Sequence variants of a nanobody against a bacterial DUF2200 protein

The target was a bacterial DUF2200 domain-containing protein, possibly a single domain of a longer chain. Its binding site spanned several helices and neighboring loops, mixing lysine, arginine and histidine with nonpolar side chains and some aspartates.

Target sequence: MAGHRIFGTPVAAVYPHYLAKVERKGHTKAELDTVIEWLTGFDDRALAQHLADETSFEDFFAAAHLNPNAPLITGVICGVRIEELEDPLMRQIRYLDKLVDEVAKGRPMAKVLRTT

Starting nanobody sequence: DVQLVESGGGLVQAGGSLRLSCAASGFTFDIYNMYWGRQAPGKGREWVSGIDQDGDYIAYASSVKGRFTISRDNAKNTLYLQMNNLKPEDTALYYCARSGFLTNDPDDFDYWGQGTQVTVSS

Co-folded model of the target and the binder:
């Protein structure tokens, strides 16, 4: 699975679709950015810079300081069981997909942002 | 301009087969996840099947699994749905759709075609 097409795709190409998803369900850009920043360790300025620079998913996650609680993100997203993914980069991308889906579904932020 | 144009629908007897095609234009097809959805009269949109950018992840609704096969040809900007062993409850308007992320919720589609009608008679 090396060279999956999503790896070279700019995060900025997908971010507007994540935003549309959460806003359509009555949630906010701030909530979206919170889960991205929780996962990656970026602050608002770093996230905005990566979006402006059209940083690829591969480079985005390579620059990130992945939250140590990210492995607590488990379960299924669109038929894919996240904890069974072998490629670390694909797993990190699916972590993001899962967190965005949970925000859109109205899961309390205290549960979305995994602790303990 | 983004376009998704479905074809291949029609009237078929129960147990029959159809192959749907979706021609995509106006966007970079191979960076999108692609989907088939359907809408039967008096029902909401139903997610039917999805395929990721490289075809590594393919998923089906439980009602069609084992009978329908999704595929894509990135060189031809075309999405396919092979439908076998069709049942009257498969009667619906079938549309292809795109999303920039992996989803099984039709509300997450950011564009969809007008659809092609599939009618399965008993």
């Amino acid at each position: 699975m090396a060279g999956h097409r999503i790896f070279g795709t700019p995060v900025a190409a997908v971010y507007p679709h994540y935003l549309a998803k959460v806003e359509r369900k009555g949630h906010t850009k701030a909530e979206l950015d919170t889960v991205i920043e929780w996962l990656t360790g970026f602050d608002d300025r770093a996230l905005a810079q990566h979006l402006a620079d059209e940083t690829s998913f591969e480079d985005f996650f390579a620059a990130a300081h992945l939250n140590p609680n990210a492995p607590l993100i488990t379960g299924v997203i669109c038929g894919v069981r996240i904890e069974e993914l072998e490629d670390p980069l694909m797993r990190q991308i699916r972590y993001l997909d899962k967190l965005v889906d949970e925000v859109a579904k109205g899961r309390p932020m205290a549960k979305v942002l995994r602790t303990t | 301009d983004v376009q998704l144009v479905e074809s291949g629908g029609g009237l078929v007897q129960a147990g029959g087969s159809l192959r749907l095609s979706c021609a995509a234009s106006g966007f970079t097809f191979d960076i999108y996840n692609m989907y088939w959805g359907r809408q039967a009269p008096g029902k909401g949109r139903e997610w039917v099947s999805g395929i990721d950018q490289d075809g590594d992840y393919i998923a089906y609704a439980s009602s069609v699994k084992g009978r329908f096969t999704i595929s894509r040809d990135n060189a031809k900007n075309t999405l396919y749905l092979q439908m076998n062993n069709l049942k009257p409850e498969d009667t619906a308007l079938y549309y292809c759709a795109r999303s920039g992320f992996l989803t099984n919720d039709p509300d997450d589609f950011d564009y969809w075609g007008q659809g092609t009608q599939v009618t399965v008679s008993s």

Residues were numbered sequentially along each chain, without an antibody numbering scheme. All structures were computer predictions, and every outcome was calculated from the modelled interface rather than measured. Each round introduced mutations into the current lead, initially the starting nanobody, and compared the variant with it.

Round 1 changed the binder's aspartate 54 to arginine in CDR2 and phenylalanine 101 to isoleucine in CDR3, and predicted affinity stayed about level. Asp54 had formed a salt bridge with target Arg5 and a hydrogen bond to its backbone. Arg54 gave these up, bonding to the backbone of target Gly3 while staying against His4. Ile101 touched the same target residues as phenylalanine, and binder Asp107 gained packing against target Arg24. The pair was not kept.

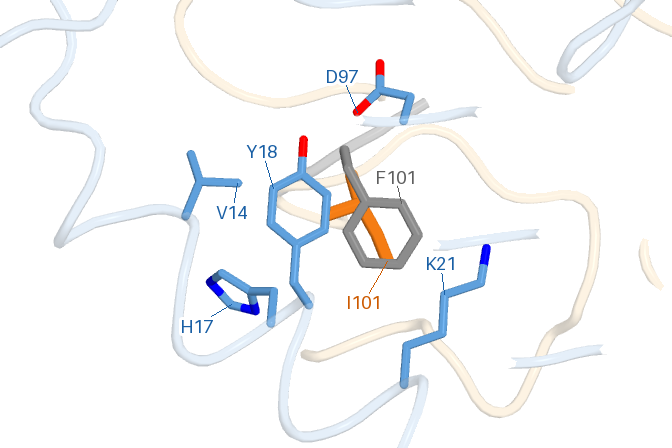
Phenylalanine 101 to isoleucine, with the old side chain in gray, the new one in orange, and target residues including His17, Tyr18 and Lys21 in blue. In every panel, a dashed line is a polar contact in that particular model; the text follows the consensus of the predictions, so the two can differ.

In round 2, tyrosine 32 to arginine in CDR1, together with aspartate 54 to serine, was computed to be unfavorable. Tyr32 had only grazed target His17, whereas Asp54 had engaged target His4 and Arg5. The variant could not be placed reliably, but removing an acid and adding a base may have suited this positively charged site poorly.

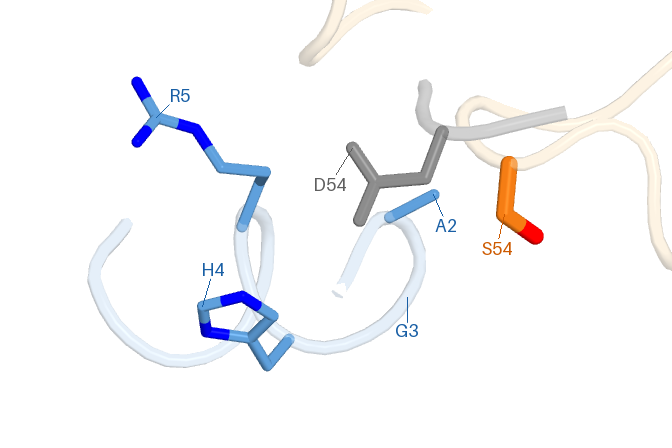
Aspartate 54 to serine, near target Gly3, His4 and Arg5.

Round 3, isoleucine 31 to tyrosine in CDR1, left predicted affinity essentially unchanged. Isoleucine had brushed target Arg5 and Thr9, and the larger ring rested on target Pro10. That new contact brought no evident advantage, so Ile31 stayed.

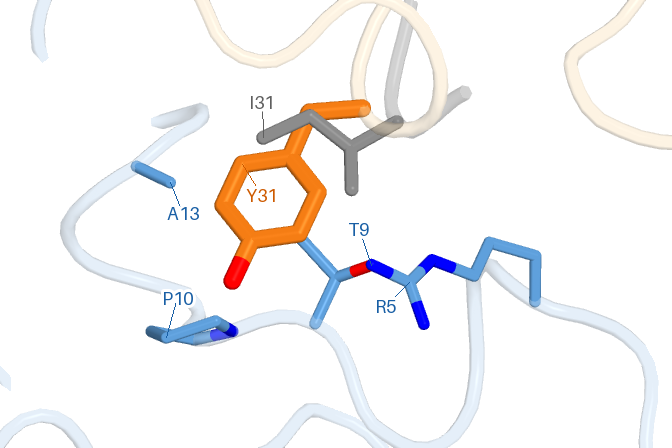
Isoleucine 31 to tyrosine, beside target Arg5, Thr9 and Pro10.

Mutating aspartate 108 to tryptophan in CDR3 gave a predicted loss in round 4. Asp108 had lain against target Lys21 and formed salt bridges with Lys21 and Arg24. No dependable model of the variant emerged, but a bulky, neutral indole could not have supplied that charge pairing.

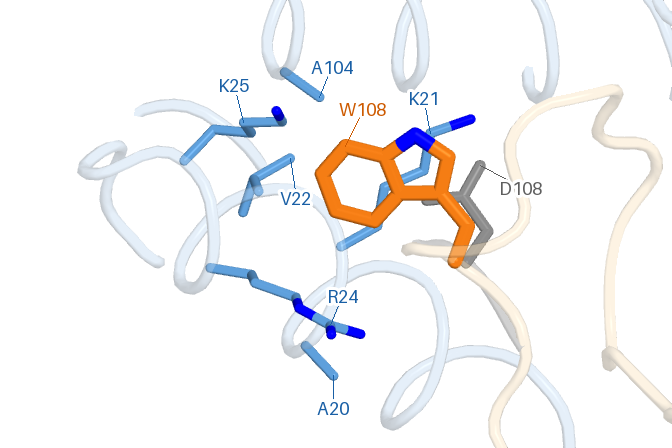
Aspartate 108 to tryptophan, with target Lys21, Arg24 and Lys25.

Round 5 combined phenylalanine 101 to tyrosine with leucine 102 to arginine, and predicted affinity fell. These CDR3 neighbors had provided nonpolar packing, Phe101 against target His17, Tyr18 and Lys21, and Leu102 against target Cys78 and Arg94. The new arrangement was uncertain. Either an added hydroxyl or a positive charge near Arg94 could have been responsible.

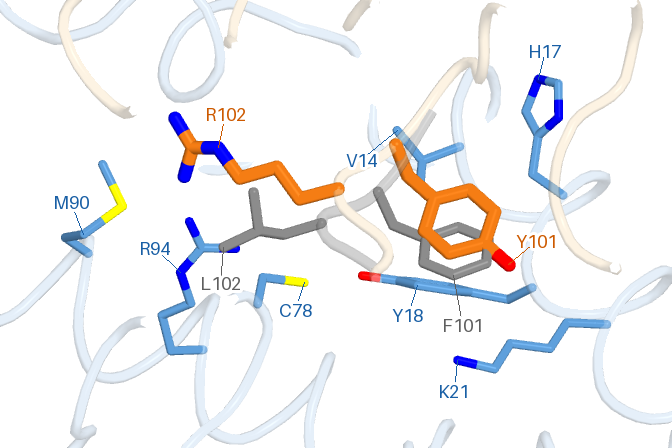
Phenylalanine 101 to tyrosine and leucine 102 to arginine, among target His17, Tyr18, Lys21, Cys78 and Arg94.

In round 6, leucine 102 to glutamate was expected to reduce affinity sharply. An acid might seem a natural partner for target Arg94, but leucine had packed against both that residue and Cys78. Although the variant had no trustworthy bound structure, the result suggested that this spot favored a hydrocarbon side chain over a charged one.

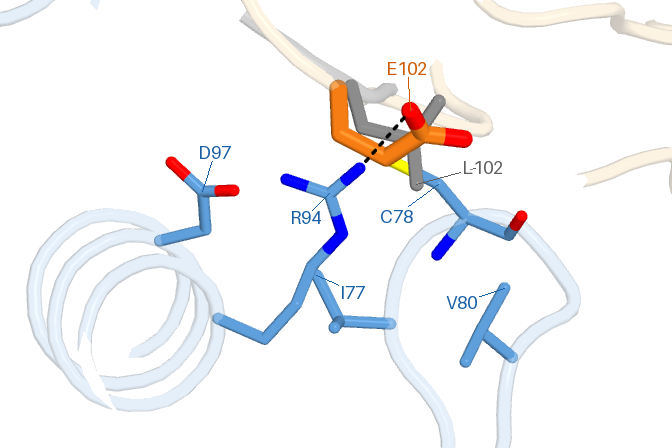
Leucine 102 to glutamate, near target Cys78, Arg94 and Asp97.

Round 7 tried phenylalanine 101 to isoleucine alone, and predicted affinity rose greatly. Ile101 lay against target His17, Tyr18 and Lys21, just as the ring had, so the contacts themselves did not explain the gain. The smaller, branched side chain may have fitted the helix surface better. By inference, Arg54 had cancelled this benefit in round 1. The Ile101 variant became the current lead.

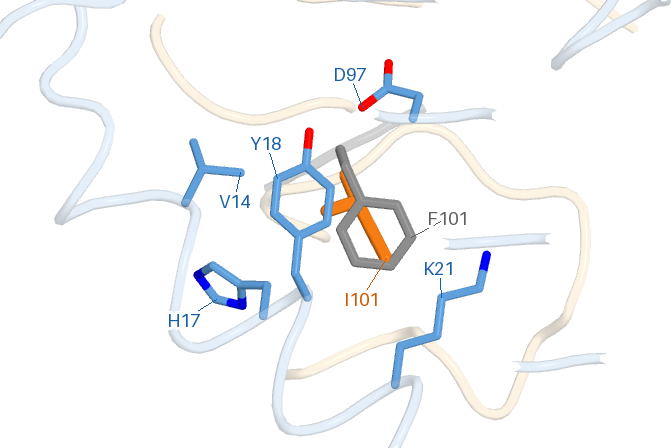
Phenylalanine 101 to isoleucine, with target Val14, His17, Tyr18 and Lys21.

Round 8 paired aspartate 52 to arginine in CDR2 with aspartate 105 to glutamine in CDR3, for a large predicted loss. In the current lead, Asp52 had a hydrogen bond to target His4 and a salt bridge to Arg94, while Asp105 paired with target Lys25. The variant's placement was unreliable. Both mutations removed acids facing basic residues, and their shares of the loss could not be separated.

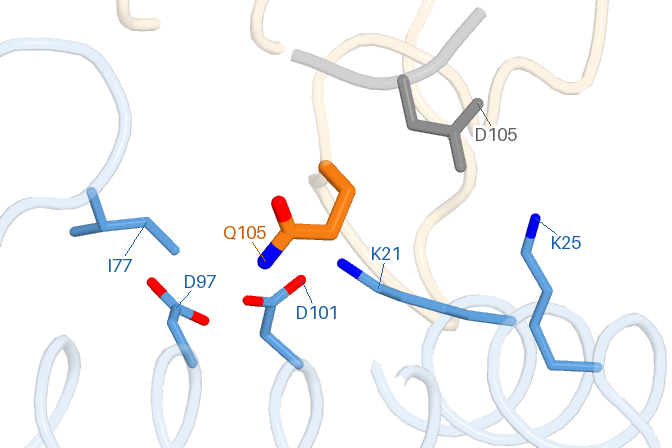
Aspartate 105 to glutamine near target Lys21 and Lys25, with the variant overlaid on the earlier design's pose.

Aspartate 108 to serine, in round 9, was computed to be strongly unfavorable. The salt bridges to target Lys21 and Arg24 were no longer possible, and no convincing complex was obtained. Since small serine and large tryptophan had both fared poorly here, the missing negative charge was a likelier cause than size.

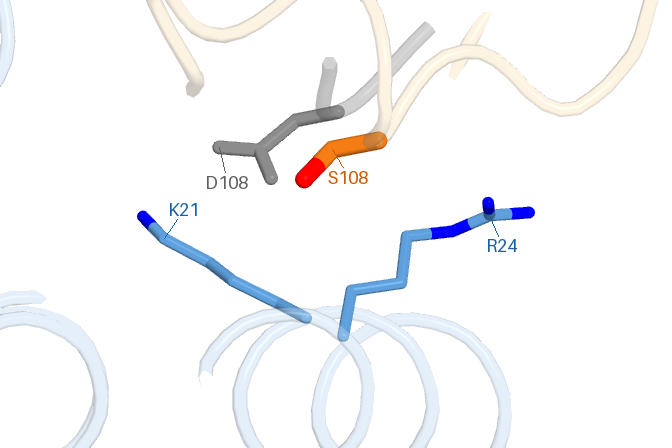
Aspartate 108 to serine, beside target Lys21 and Arg24.

In round 10, tyrosine 32 to phenylalanine made little difference to predicted affinity. Tyrosine's marginal contact with target His17 gave way to no consistent contact at all. The hydroxyl apparently contributed little, and the current lead was retained.

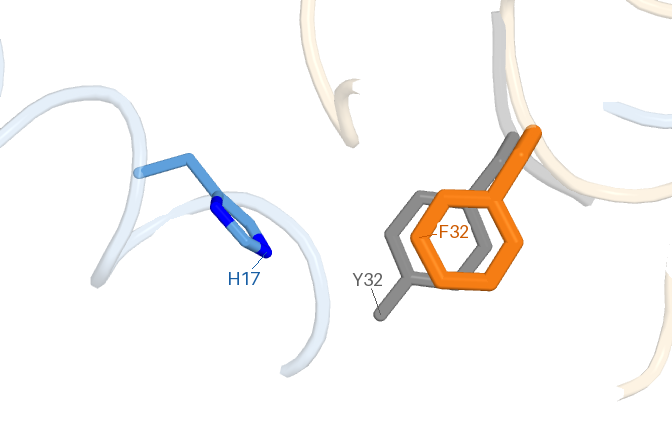
Tyrosine 32 to phenylalanine, near target His17.

Round 11 joined glutamine 53 to proline in CDR2 with aspartate 108 to serine, and predicted affinity fell steeply. Gln53 had rested against target His4 and Arg5, but proline made no lasting contact. Ser108 only skimmed target Lys21 and Arg24. Because serine alone had already caused a large predicted loss, proline's own effect remained unclear.

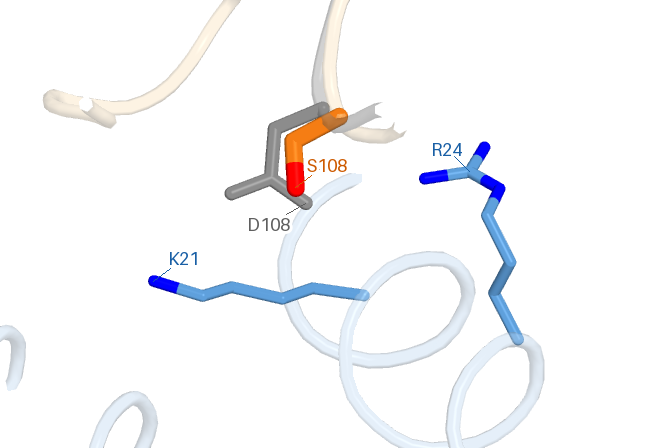
Aspartate 108 to serine, shown with target Lys21 and Arg24.

In round 12, tyrosine 57 to glutamate in CDR2, again with aspartate 108 to serine, was expected to reduce affinity greatly. Tyr57 had covered a nonpolar target patch of Val80, Leu85 and Met90, and the variant's contacts could not be established. A charge there may have been unwelcome, but Ser108 could have accounted for the result by itself.

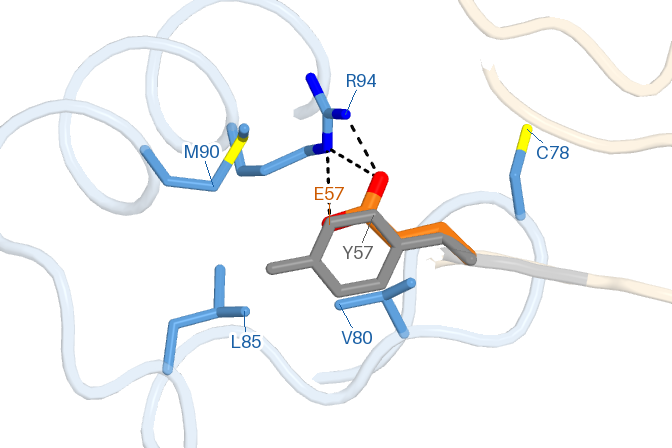
Tyrosine 57 to glutamate, among target Val80, Leu85, Met90 and Arg94.

Changing aspartate 54 to tyrosine in round 13 produced a large predicted loss. The ring still leaned on target Arg5 but lacked aspartate's salt bridge, backbone hydrogen bond and contact with His4. The disturbance also spread: binder Asp30 lost its packing and salt bridge with target Arg5, and binder Gln53 lost contact with target His4. A bulky residue here seemed to unsettle its neighbors.

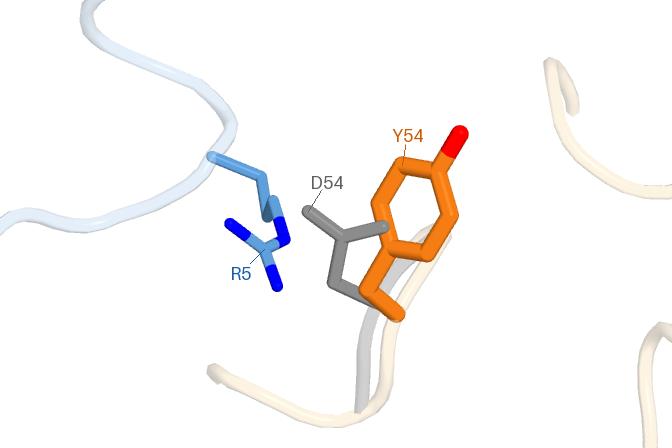
Aspartate 54 to tyrosine beside target Arg5, with the earlier binder overlaid on the new pose.

Round 14, glutamine 53 to methionine, was computed to be roughly neutral. Methionine preserved the packing against target His4 and Arg5 and also reached Ile6. Glutamine's polar amide thus appeared dispensable, but the extra contact offered no clear benefit, and Gln53 stayed.

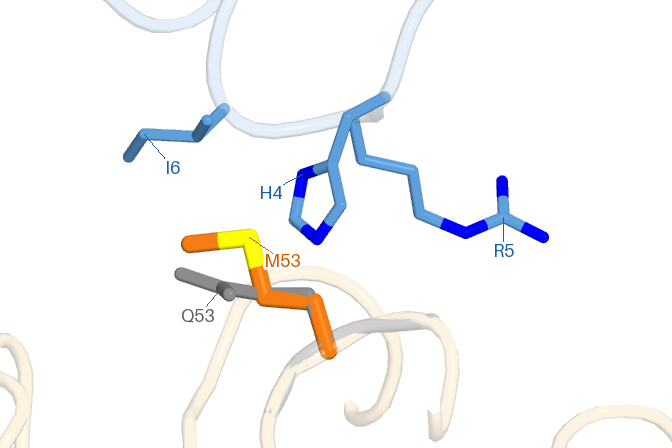
Glutamine 53 to methionine, with target His4, Arg5 and Ile6.

In round 15, tyrosine 57 to threonine was expected to enhance affinity. Threonine remained against target Val80, gave up Leu85 and Met90, and formed a hydrogen bond with target Arg94. Its compact shape, carrying both a methyl and a hydroxyl, may have suited this border between nonpolar and charged surface. Thr57 joined Ile101 in the current lead.

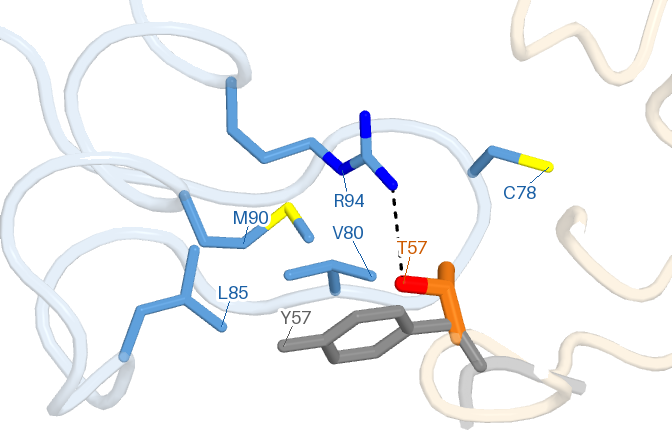
Tyrosine 57 to threonine, near target Val80, Leu85, Met90 and Arg94.

Round 16 combined aspartate 30 to glutamate in CDR1 with leucine 102 to glutamate, and predicted affinity fell sharply. Glu30 still touched target Arg5 but lost the salt bridge. Glu102 kept the packing against target Cys78 and Arg94 and gained a salt bridge with the latter. Elsewhere, binder Gln53 parted from target Arg5, and binder Ala59 from target Cys78. Together with round 6, this suggested that the new ion pair might not repay the cost of removing water from glutamate, though Glu30 may also have contributed.

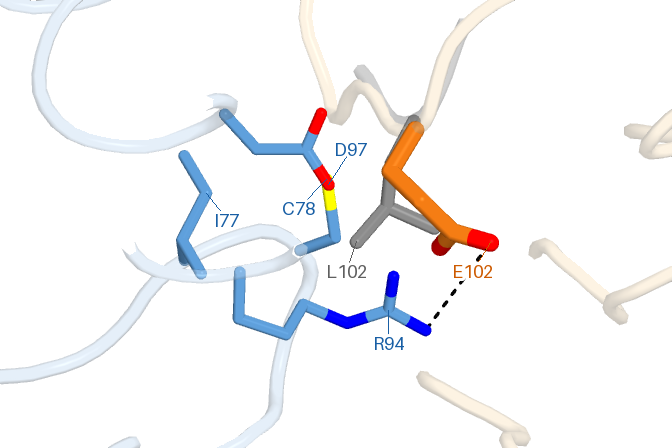
Leucine 102 to glutamate, with target Ile77, Cys78, Arg94 and Asp97.

Aspartate 54 to phenylalanine, with threonine 103 to isoleucine in CDR3, was computed to be highly unfavorable in round 17. Thr103 had made only glancing contact with target Lys21 and Cys78, whereas Asp54 had made polar bonds to target Arg5. No reliable bound arrangement was found. The result resembled that of tyrosine at position 54, although an effect of Ile103 could not be excluded.

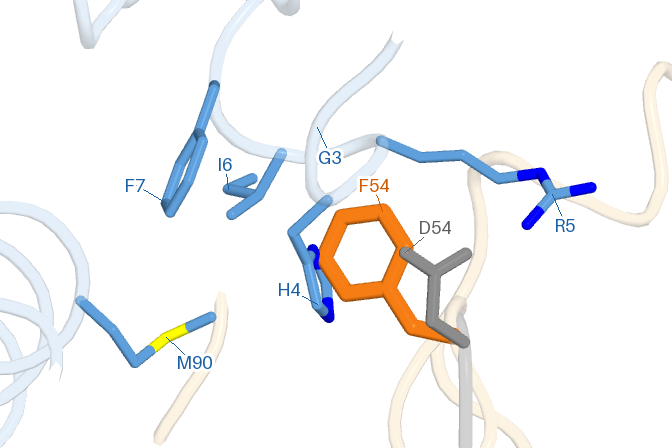
Aspartate 54 to phenylalanine near target His4, Arg5 and Ile6, with the variant overlaid on the earlier design's pose.

Round 18 changed glycine 100 to isoleucine and asparagine 104 to aspartate, both in CDR3, for a predicted gain. Glycine had scarcely reached target Val14 and His17, and isoleucine settled against both. Asn104 had lightly touched target Cys78, while Asp104 sat near the like charge of target Asp101. Binder Ile31 gained packing against target Arg5, as binder Asp54 lost its packing and salt bridge there. The added nonpolar contact plausibly outweighed these drawbacks, but neither mutation was tested alone. Both were carried forward.

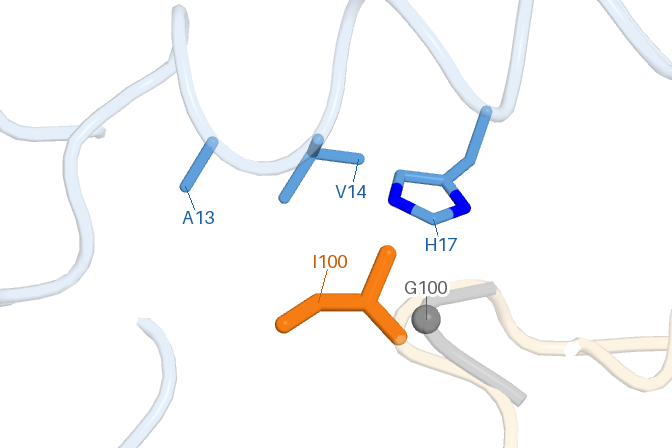
Glycine 100 to isoleucine, beside target Ala13, Val14 and His17.

That variant was the best design overall, carrying Thr57, Ile100, Ile101 and Asp104. Its interface was modelled with confidence, and its predicted gain over the starting nanobody was large.

Final nanobody sequence: DVQLVESGGGLVQAGGSLRLSCAASGFTFDIYNMYWGRQAPGKGREWVSGIDQDGDTIAYASSVKGRFTISRDNAKNTLYLQMNNLKPEDTALYYCARSIILTDDPDDFDYWGQGTQVTVSS

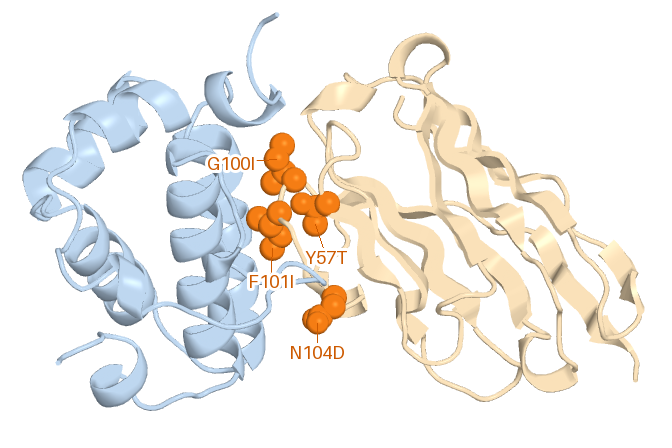
The whole final complex, with the target in pale blue, the binder in pale orange, and side chains that differ from the start as orange spheres.

Overall, the predictions favored a binder that met this target's basic residues with aspartates. In CDR3, Asp108 paired with target Lys21 and Arg24, and Asp105 and Asp107 with target Lys25. In the other loops, Asp30 paired with target Arg5, Asp52 engaged target His4 and Arg94, and Asp54 bonded to the backbone of target Arg5. Single mutations supported aspartate most directly at positions 108 and 54. At 54, small size and hydrogen bonding may have mattered more than the salt bridge, which the best design lacked.

Alongside these charges, the predictions favored aliphatic side chains in CDR3: Ile101 against target His17, Tyr18 and Lys21, Leu102 against target Cys78 and Arg94, and probably Ile100 against target Val14 and His17. At binder position 57 they preferred compact threonine against target Val80, although its hydrogen bond to Arg94 did not persist in the final model. The single mutations at binder positions 31, 32 and 53 changed little. The changes to avoid, by these predictions, were removing the acid at 108, putting an aromatic ring at 54 or a charge at 102, and replacing the acids at 52 and 105 together.